The target is a DUF4288 domain-containing protein from Magnetococcaceae.

Target sequence: MIEYMVKPELQLVIAEFIGDIPFDELLYWHLELAARDDYQAHYFGLADMRRANMLATPQEVAELDALNEEQQIVTGRWAVLVATPREAAMAAHYENLKGSKHPMRYFSTLQAAAEYLEFDLTGYLPEEV

Starting minibinder: SKKKLKKLKDIDKTIDRIIKRIKKNIEKLEDEMEDFLENSDDMDDDEYEEEVEEFEEELEEKKERLERMKERHKEFKKIIEKAEKKVKEQQ

In silico complex, binder last:
């Protein structure tokens, strides 16, 4: 399940990913976001994945990356919040091997994600899950 | 609004290509399974059964994902139709 809000006055998207997230749900969320009148590609974003099980395969992730490179759905800074420092380090390693084309970074604390986005996330998301 | 509609239509074309690629990958996997079934006479029975089950599970999973993608694509086309009506009403 993906629950999200668009804050145009802040140029920010805040998304919470909960439970099993198959590729089709992840893809449709990008399409839904692209269709919104109050969203622009350069907005910053937070993807809170601390309670998520991301089910997309490496091939499916590559297809989503290719779609975004072609269509520029998301171009701003994105912080991905994961449950543990180990998960953050592993995700960053794979993104470096892949040659990441979108400014996306992984964090294991809300405070670190907030610093990267240059925005105080207090009150929008819990610090702990 | 007119600019957003063009972008949504371009995205729709990219999704069509993704769906075609998924169908091709399923066909390739079906061909691989067929080749395995035809070329496994010397294999241990337990290994044979395990490989067949793995092929069938992978095929079923990919086909289910394809059907979900098609359903999502129908939903996205409704979004495009709504955007087209909005643009037409503004003319």
């Amino acid at each position: 399940m993906i629950e999200y809000m668009v804050k145009p006055e802040l140029q920010l998207v805040i998304a919470e990913f909960i439970g099993d997230i198959p590729f089709d749900e992840l893809l449709y969320w990008h399409l839904e976001l692209a269709a919104r009148d109050d969203y622009q590609a350069h907005y910053f974003g937070l993807a809170d994945m601390r309670r998520a099980n991301m089910l997309a395969t490496p091939q499916e992730v590559a297809e989503l990356d290719a779609l975004n490179e072609e269509q520029q759905i998301v171009t701003g800074r994105w912080a991905v919040l994961v449950a543990t420092p180990r998960e953050a380090a592993m995700a960053a390693h794979y993104e470096n091997l892949k040659g990441s084309k979108h400014p996306m970074r992984y964090f294991s604390t809300l405070q670190a994600a907030a610093e990267y986005l240059e925005f105080d996330l207090t009150g929008y998301l819990p610090e702990e899950v | 609004s007119k600019k957003k509609l063009k972008k949504l239509k371009d995205i729709d074309k990219t999704i069509d290509r993704i769906i075609k690629r998924i169908k091709k990958n399923i066909e390739k996997l079906e061909d691989e399974m067929e080749d395995f079934l035809e070329n496994s006479d010397d294999m241990d029975d337990d290994e044979y059964e395990e490989e067949v089950e793995e092929f069938e599970e992978e095929l079923e999973e990919k086909k289910e994902r394809l059907e979900r993608m098609k359903e999502r694509h129908k939903e996205f086309k409704k979004i495009i139709e709504k955007a087209e009506k909005k643009v037409k009403e503004q003319q």

Every structure and binding outcome here comes from prediction, and none has been measured.

The first mutant combines T14M, R72I and K86H. In the parent, meaning the best design so far, Thr14 packs against the target's Leu67 and hydrogen-bonds to its Glu70. Binder Arg72 pairs with target Asp24 and rests on Tyr28, while binder Lys86 pairs with target Asp37. Introduce these substitutions and what you get is a steep decline in predicted binding. No reliable pose emerges. Losing several polar contacts at once may be responsible, but no single substitution can be blamed.

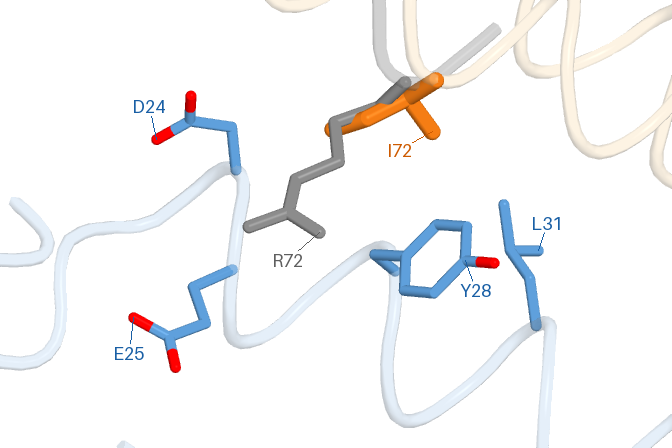
R72I beside target Asp24, Glu25, Tyr28 and Leu31, with the old side chain gray, the new one orange and target residues blue. The close-ups each come from a single predicted structure, whose polar contacts are dashed; the text goes by what most predictions agree on, which may be fewer bonds.

Again from the starting design come K7Y, D10S and R72E. On the binder's first helix, Lys7 hydrogen-bonds to the backbone of target Gln71 and Gln72, and Asp10 only grazes Gln71. Arg72, on the second helix, meets the target's Asp24 and Tyr28. The set is predicted to enhance affinity, and this mutant becomes the parent. Tyr7 keeps the backbone bonds and adds packing on Gln71, to which Ser10 now hydrogen-bonds. Glu72 packs on target Asp24 and Tyr28, despite sharing the aspartate's charge. A closer fit around Gln71 may outweigh that repulsion, though the three effects are not separated.

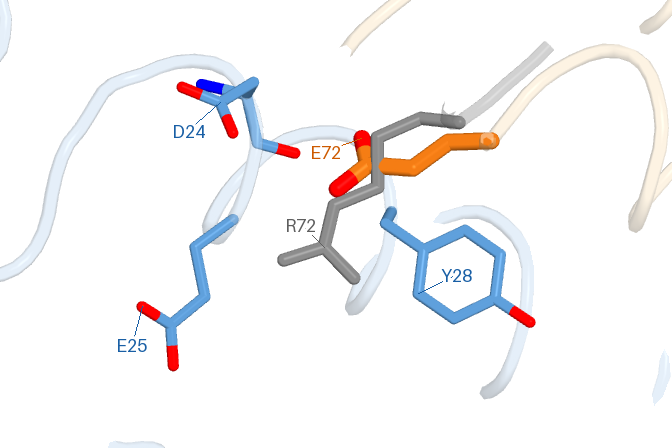
R72E with target Asp24, Glu25 and Tyr28.

R21A shortens a first-helix arginine that forms a salt bridge with the target's Glu63. Predicted affinity after R21A stands below the parent's. Ala21 makes no lasting contact, and binder Ile15 leaves target Leu27. Binder Arg65 picks up Glu63, but apparently cannot make up for a positive charge delivered from position 21.

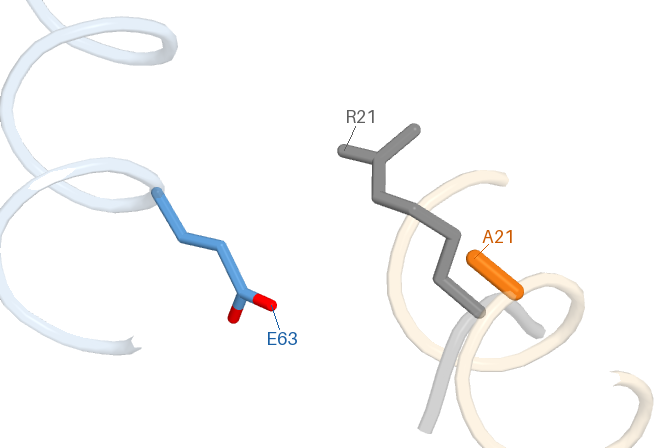
R21A with target Glu63.

Y7E replaces the binder tyrosine that packs on target Gln71 and bonds to the backbone there and at Gln72. The computed binding call is a loss. Glu7 hardly reaches Gln71, and the binder also loses the packing of Lys4 on target Ala35 and of Thr14 on target Glu70. A carboxylate offers neither a broad ring nor a donor for backbone carbonyls, which probably explains the result.

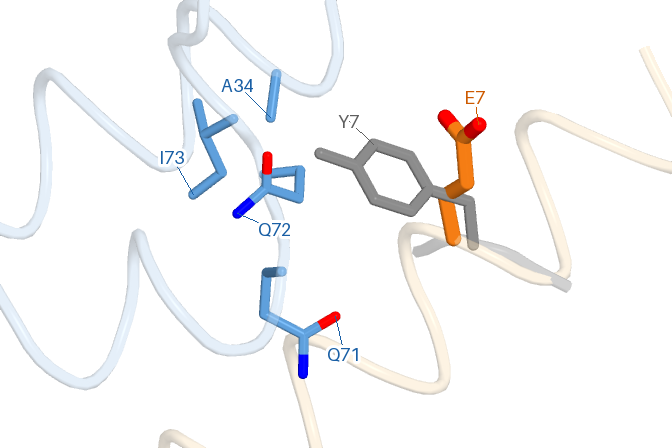
Y7E with target Ala34, Gln71, Gln72 and Ile73.

Near the start of the same helix, Lys4 hydrogen-bonds to the backbone of target Ala34 and Arg36 and lies against Ala35. Following K4Q, the modelled complex shows impaired binding. Of those contacts, Gln4 retains only the bond to Ala34. Backbone carbonyls at the end of a helix are good partners for a positive charge, so the shorter, neutral glutamine is likely a poorer match.

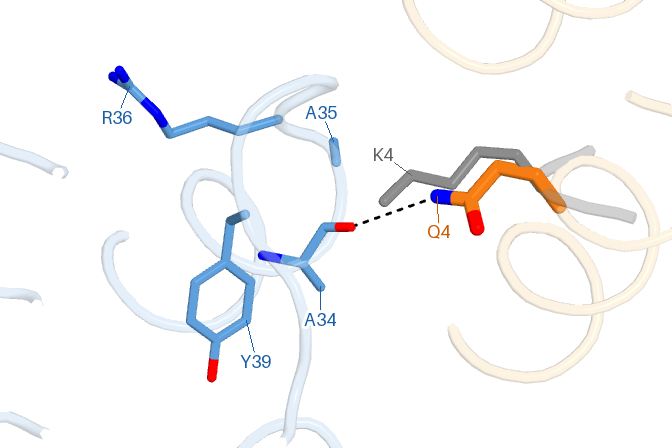
K4Q with target Ala34, Ala35, Arg36 and Tyr39.

Ile22, farther along the first helix, just brushes the target's Phe23. Introduce I22L and you get a decline in predicted binding. Leu22 has no consistent target contact, and the distant salt bridge from binder Lys86 to target Asp37 disappears. These small changes do not clearly explain the outcome.

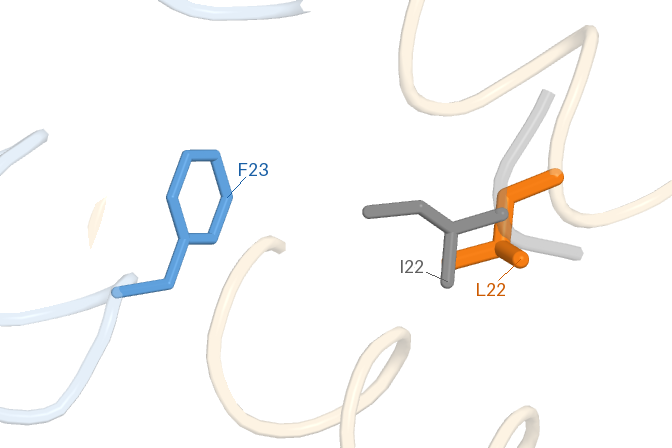
I22L with target Phe23.

I79F enlarges a second-helix residue that packs on the target's Ala35. The prediction marks it as affinity-reducing. Phe79 reaches target Tyr28 and Glu32 as well as Ala35, but binder Ile15 loses target Leu27. The new side chain may hold the binder slightly away from its seat, a reminder that touching more residues need not mean fitting better.

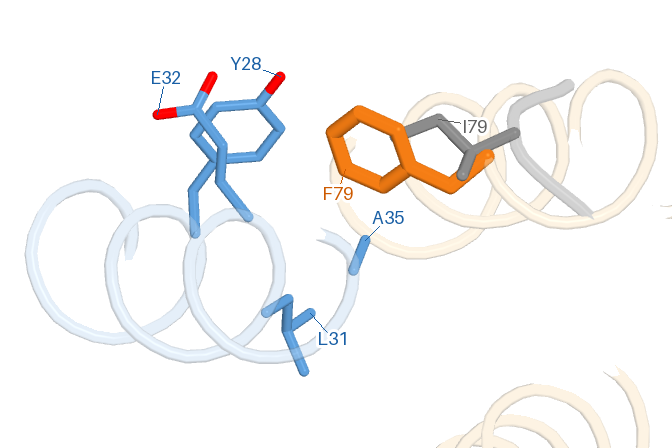
I79F with target Tyr28, Leu31, Glu32 and Ala35.

The next mutant carries I18V, R21N and F76I. In the parent, Ile18 packs on the target's Glu63, Arg21 pairs with that glutamate, and Phe76 covers the target's Leu31. Expected affinity after these substitutions stands far below the parent's. The binder has no dependable placement. All three side chains shrink, plausibly leaving gaps, and the missing Arg21 charge echoes R21A, but their shares are unknown.

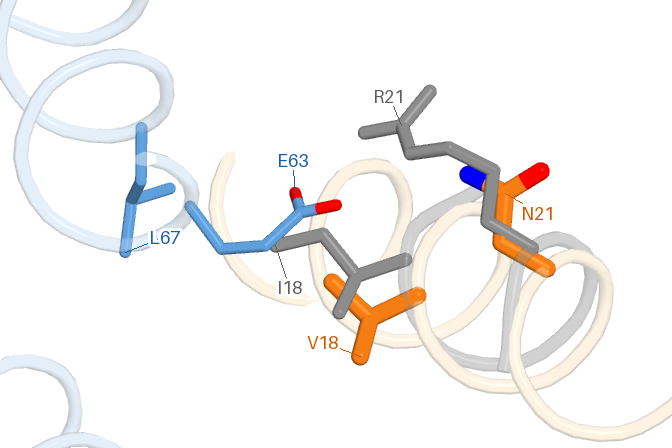
I18V and R21N laid onto the parent's pose, with target Glu63 and Leu67.

Y7R, R17Q and F76I alter the binder's tyrosine against target Gln71, its salt bridge to target Glu70 and its phenylalanine on target Leu31. The computed call is a large loss. Again the model cannot settle on a pose. Removing two aromatic rings and an ion pair could account for this. F76I is shared with the previous mutant, which makes it a suspect without isolating it.

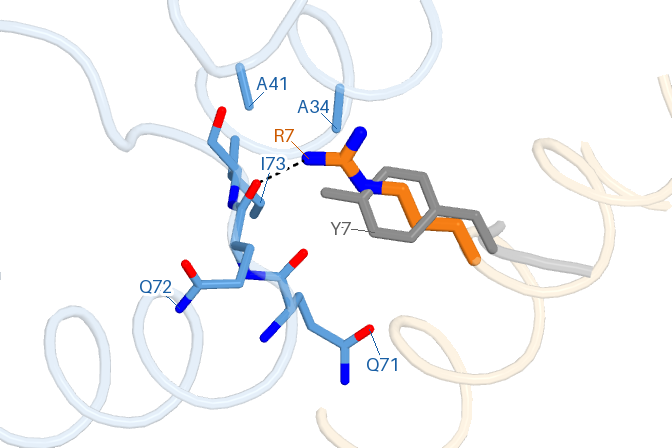
Y7R with target Ala34, Ala41, Gln71, Gln72 and Ile73.

S10H, I15L and R21Y all fall on the first helix. Ser10 hydrogen-bonds to the target's Gln71, Ile15 nestles among its Leu27, Leu31 and Leu67, and Arg21 pairs with its Glu63. Following these substitutions, the complex shows severely impaired predicted binding. With no trustworthy pose, we can only suggest causes: crowding by histidine, a changed shape against the leucines, or the lost salt bridge.

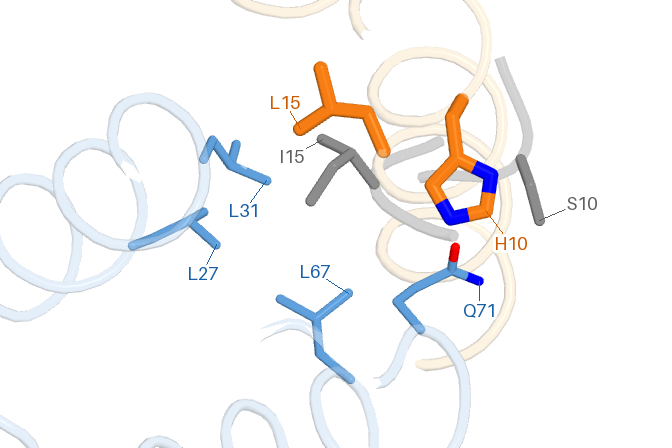
I15L and S10H with target Leu27, Leu31, Leu67 and Gln71.

Glu75, on the second helix, makes only glancing contact with the target's Tyr28. Introduce E75Y and you get essentially no shift in predicted binding, so the parent stays. Tyr75 finds no stable partner. Binder Met69 gains contact with target Tyr28, binder Glu72 moves off target Asp24, and the bridge from binder Lys86 to target Asp37 is lost. Position 75 seems peripheral, and the other changes may cancel or matter little.

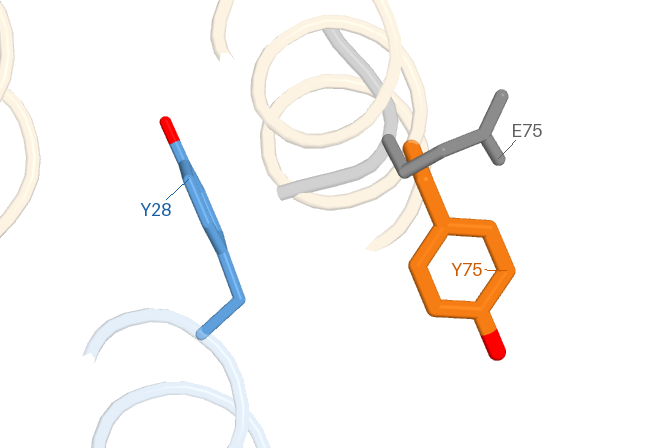
E75Y with target Tyr28.

I79L returns to the binder isoleucine on target Ala35, changing its branching but not its size. The predicted effect is affinity-reducing. Like phenylalanine, leucine extends to target Tyr28 and Glu32 while binder Ile15 loses target Leu27. Binder Lys4 also stops packing on Ala35. Since both replacements behave alike, the likely issue is shape, with isoleucine keeping its bulk closer to the backbone.

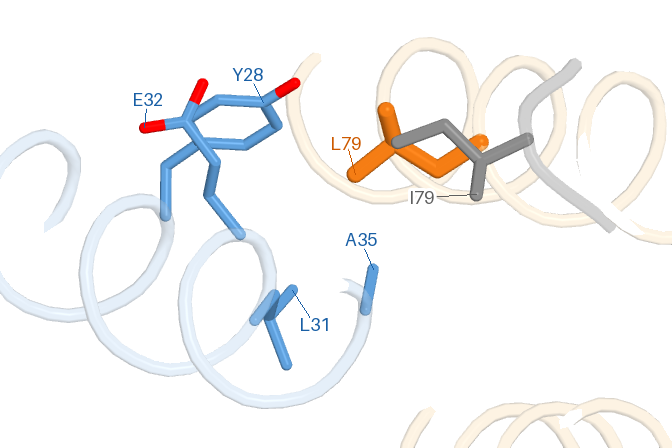
I79L with target Tyr28, Leu31, Glu32 and Ala35.

Now take I11Q, I15V and R65N. Binder Ile11 packs on target Gln71 and Ile73, Ile15 sits against the target's leucines, and Arg65 pairs with target Glu60. Modelled affinity after the three stands far below the parent's. No convincing complex forms. Making one hydrophobic residue polar and trimming another could undermine the center of the interface, although R65N may contribute too.

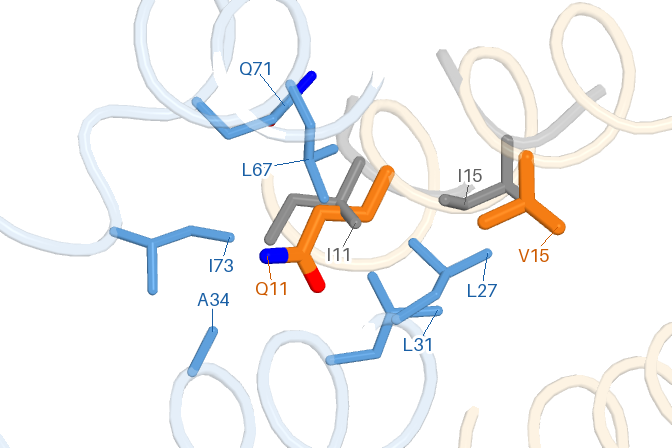
I11Q and I15V with target Leu27, Leu31, Ala34, Leu67, Gln71 and Ile73.

T14K, R65L and E72F span both helices. Binder Thr14 packs on target Leu67 and Glu70 and hydrogen-bonds to Glu70 and Gln71. Arg65 bridges to target Glu60, and Glu72 lies against target Asp24 and Tyr28. The predicted binding call is a heavy loss. The binder's position is unresolved. A long lysine may not fit where threonine does, even beside a glutamate, but this mutant cannot establish that.

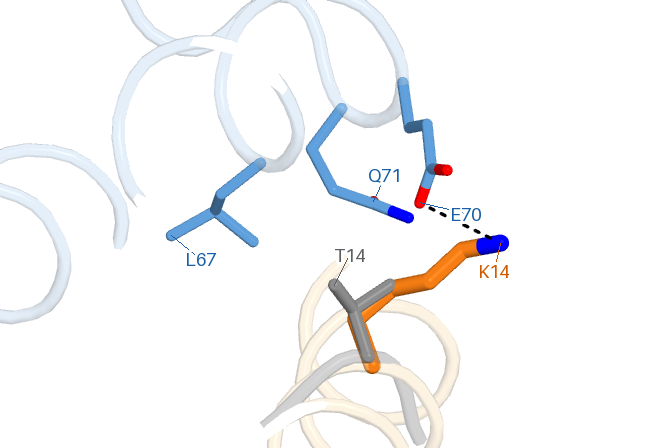
T14K with target Leu67, Glu70 and Gln71.

I18L, R65F and R68F replace binder residues that respectively pack on target Glu63, pair with Glu60, and both pack and pair with Asp24. Following these substitutions, the modelled complex shows greatly impaired binding. The binder sits differently: Leu18 now meets the target's Asp24, Leu27 and Tyr28, Phe65 its Asp24 and Glu25, and Phe68 its Tyr28. Binder Thr14 loses its bond to target Glu70, and binder Ile15 leaves target Leu27. Trading arginines for rings on this acidic surface probably helps displace the binder.

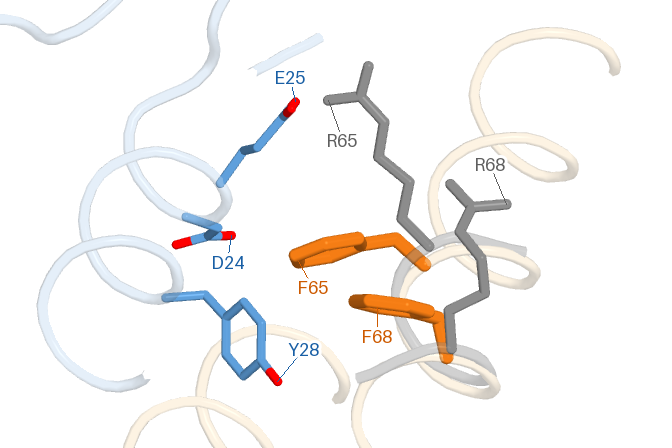
R65F and R68F with target Asp24, Glu25 and Tyr28, the old binder laid onto the new pose.

Consider R17I, M69E and E72Q. The parent's Arg17 pairs with target Glu70, its Met69 packs on target Phe23, and its Glu72 rests on target Asp24 and Tyr28. Introduce all three and you get a sharp decline in predicted binding. No pose is well supported. E72Q should relieve charge repulsion, but any benefit may be swamped by the lost salt bridge and by a new carboxylate beside the target's Phe23.

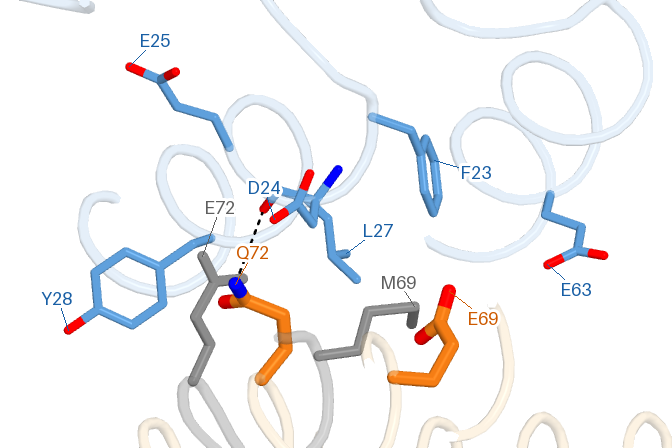
E72Q and M69E with target Phe23, Asp24, Glu25, Leu27, Tyr28 and Glu63.

R65V, made alone, replaces the second-helix arginine that pairs with the target's Glu60. It is predicted to be strongly affinity-enhancing, and the mutant becomes the parent. Val65 only skims target Phe23, Asp24 and Glu60. Binder Tyr7 loses its bond to target Gln72, but the binder's Ile11, Arg68 and Met69 gain packing on the target's Leu31, Pro22 and Tyr28, respectively. A compact side chain may let the helices settle better, outweighing the salt bridge. Asparagine, leucine and phenylalanine here each came with other substitutions, so their own effects remain unknown.

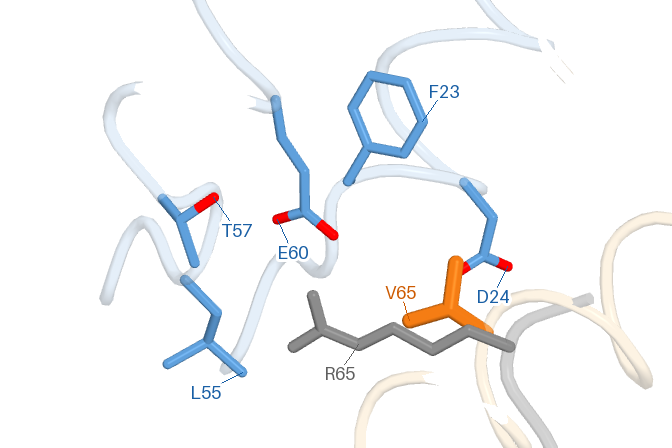
R65V with target Phe23, Asp24, Leu55, Thr57 and Glu60.

In this new parent, Tyr7 still packs on target Gln71 and bonds to its backbone. Predicted affinity after Y7N stands far below the parent's. Asn7 scarcely contacts Gln71, and the binder's Lys4, Thr14 and His73 lose packing on the target's Ala35, Glu70 and Tyr28, respectively. Asparagine is neutral and can donate hydrogen bonds, so this result, together with Y7E, suggests that tyrosine's reach and flat surface matter.

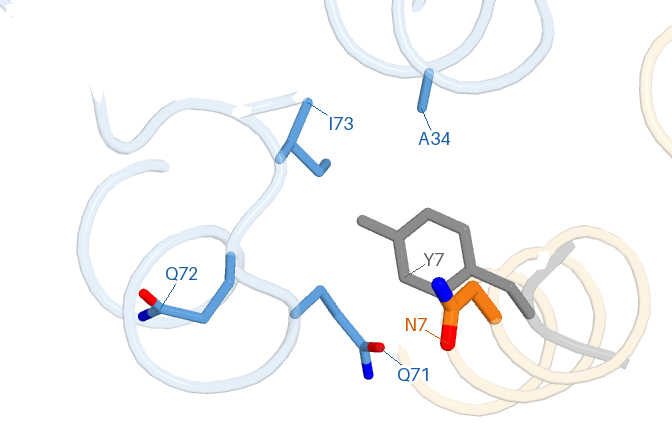
Y7N with target Ala34, Gln71, Gln72 and Ile73.

E58Q neutralizes a second-helix glutamate that has no persistent contact with the target. The computed binding call is no appreciable change, and the parent is kept. Gln58 also stays clear of the target, so the charge at this position probably matters little.

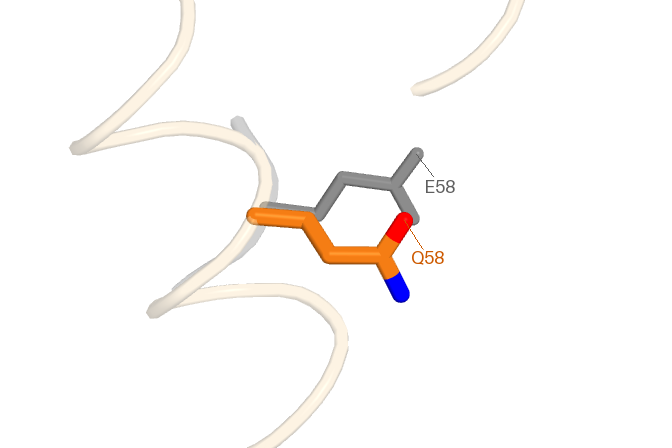
E58Q, with no target residue close enough to be drawn.

The best design overall carries K7Y, D10S, R65V and R72E. It has a confidently modelled interface and is predicted to bind far better than the starting design.

Final sequence: SKKKLKYLKSIDKTIDRIIKRIKKNIEKLEDEMEDFLENSDDMDDDEYEEEVEEFEEELEEKKEVLERMKEEHKEFKKIIEKAEKKVKEQQ

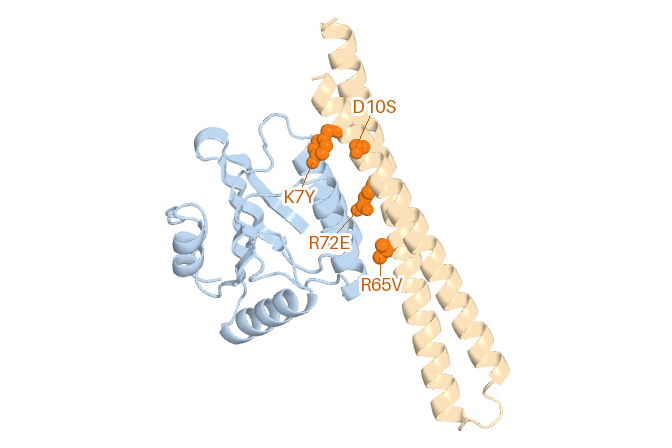
The whole final complex, with the target pale blue, the binder pale orange and side chains that differ from the start shown as orange spheres.

The predictions favor a binder that covers the target's Leu27, Leu31 and Leu67 with hydrophobic surface and meets the surrounding polar groups with well-placed partners. Single substitutions give the firmest guidance: tyrosine at binder position 7 against target Gln71, lysine at 4 for the backbone of target Ala34 and Arg36, arginine at 21 for target Glu63, and a compact valine at 65. They also favor isoleucine at 22 and 79, while the changes tried at 58 and 75 make little difference.

The rest of the interface is supported less directly, by modelled contacts and combined substitutions. Binder Ile11, Ile15 and Phe76 supply the central packing, and Ser10 and Thr14 provide small hydrogen-bonding groups near target Glu70 and Gln71. Binder Arg17 and Arg68 pair with target Glu70 and Asp24, while Met69, Glu72 and His73 lie against target Tyr28.

The predictions argue against shorter polar residues at binder position 7, removing the positive charge at 4 or 21, reshaping position 79, and stripping several packing or charged contacts at once. Yet not every salt bridge is worth keeping: near the target's Glu60, they prefer a small side chain that appears to let the rest of the binder fit.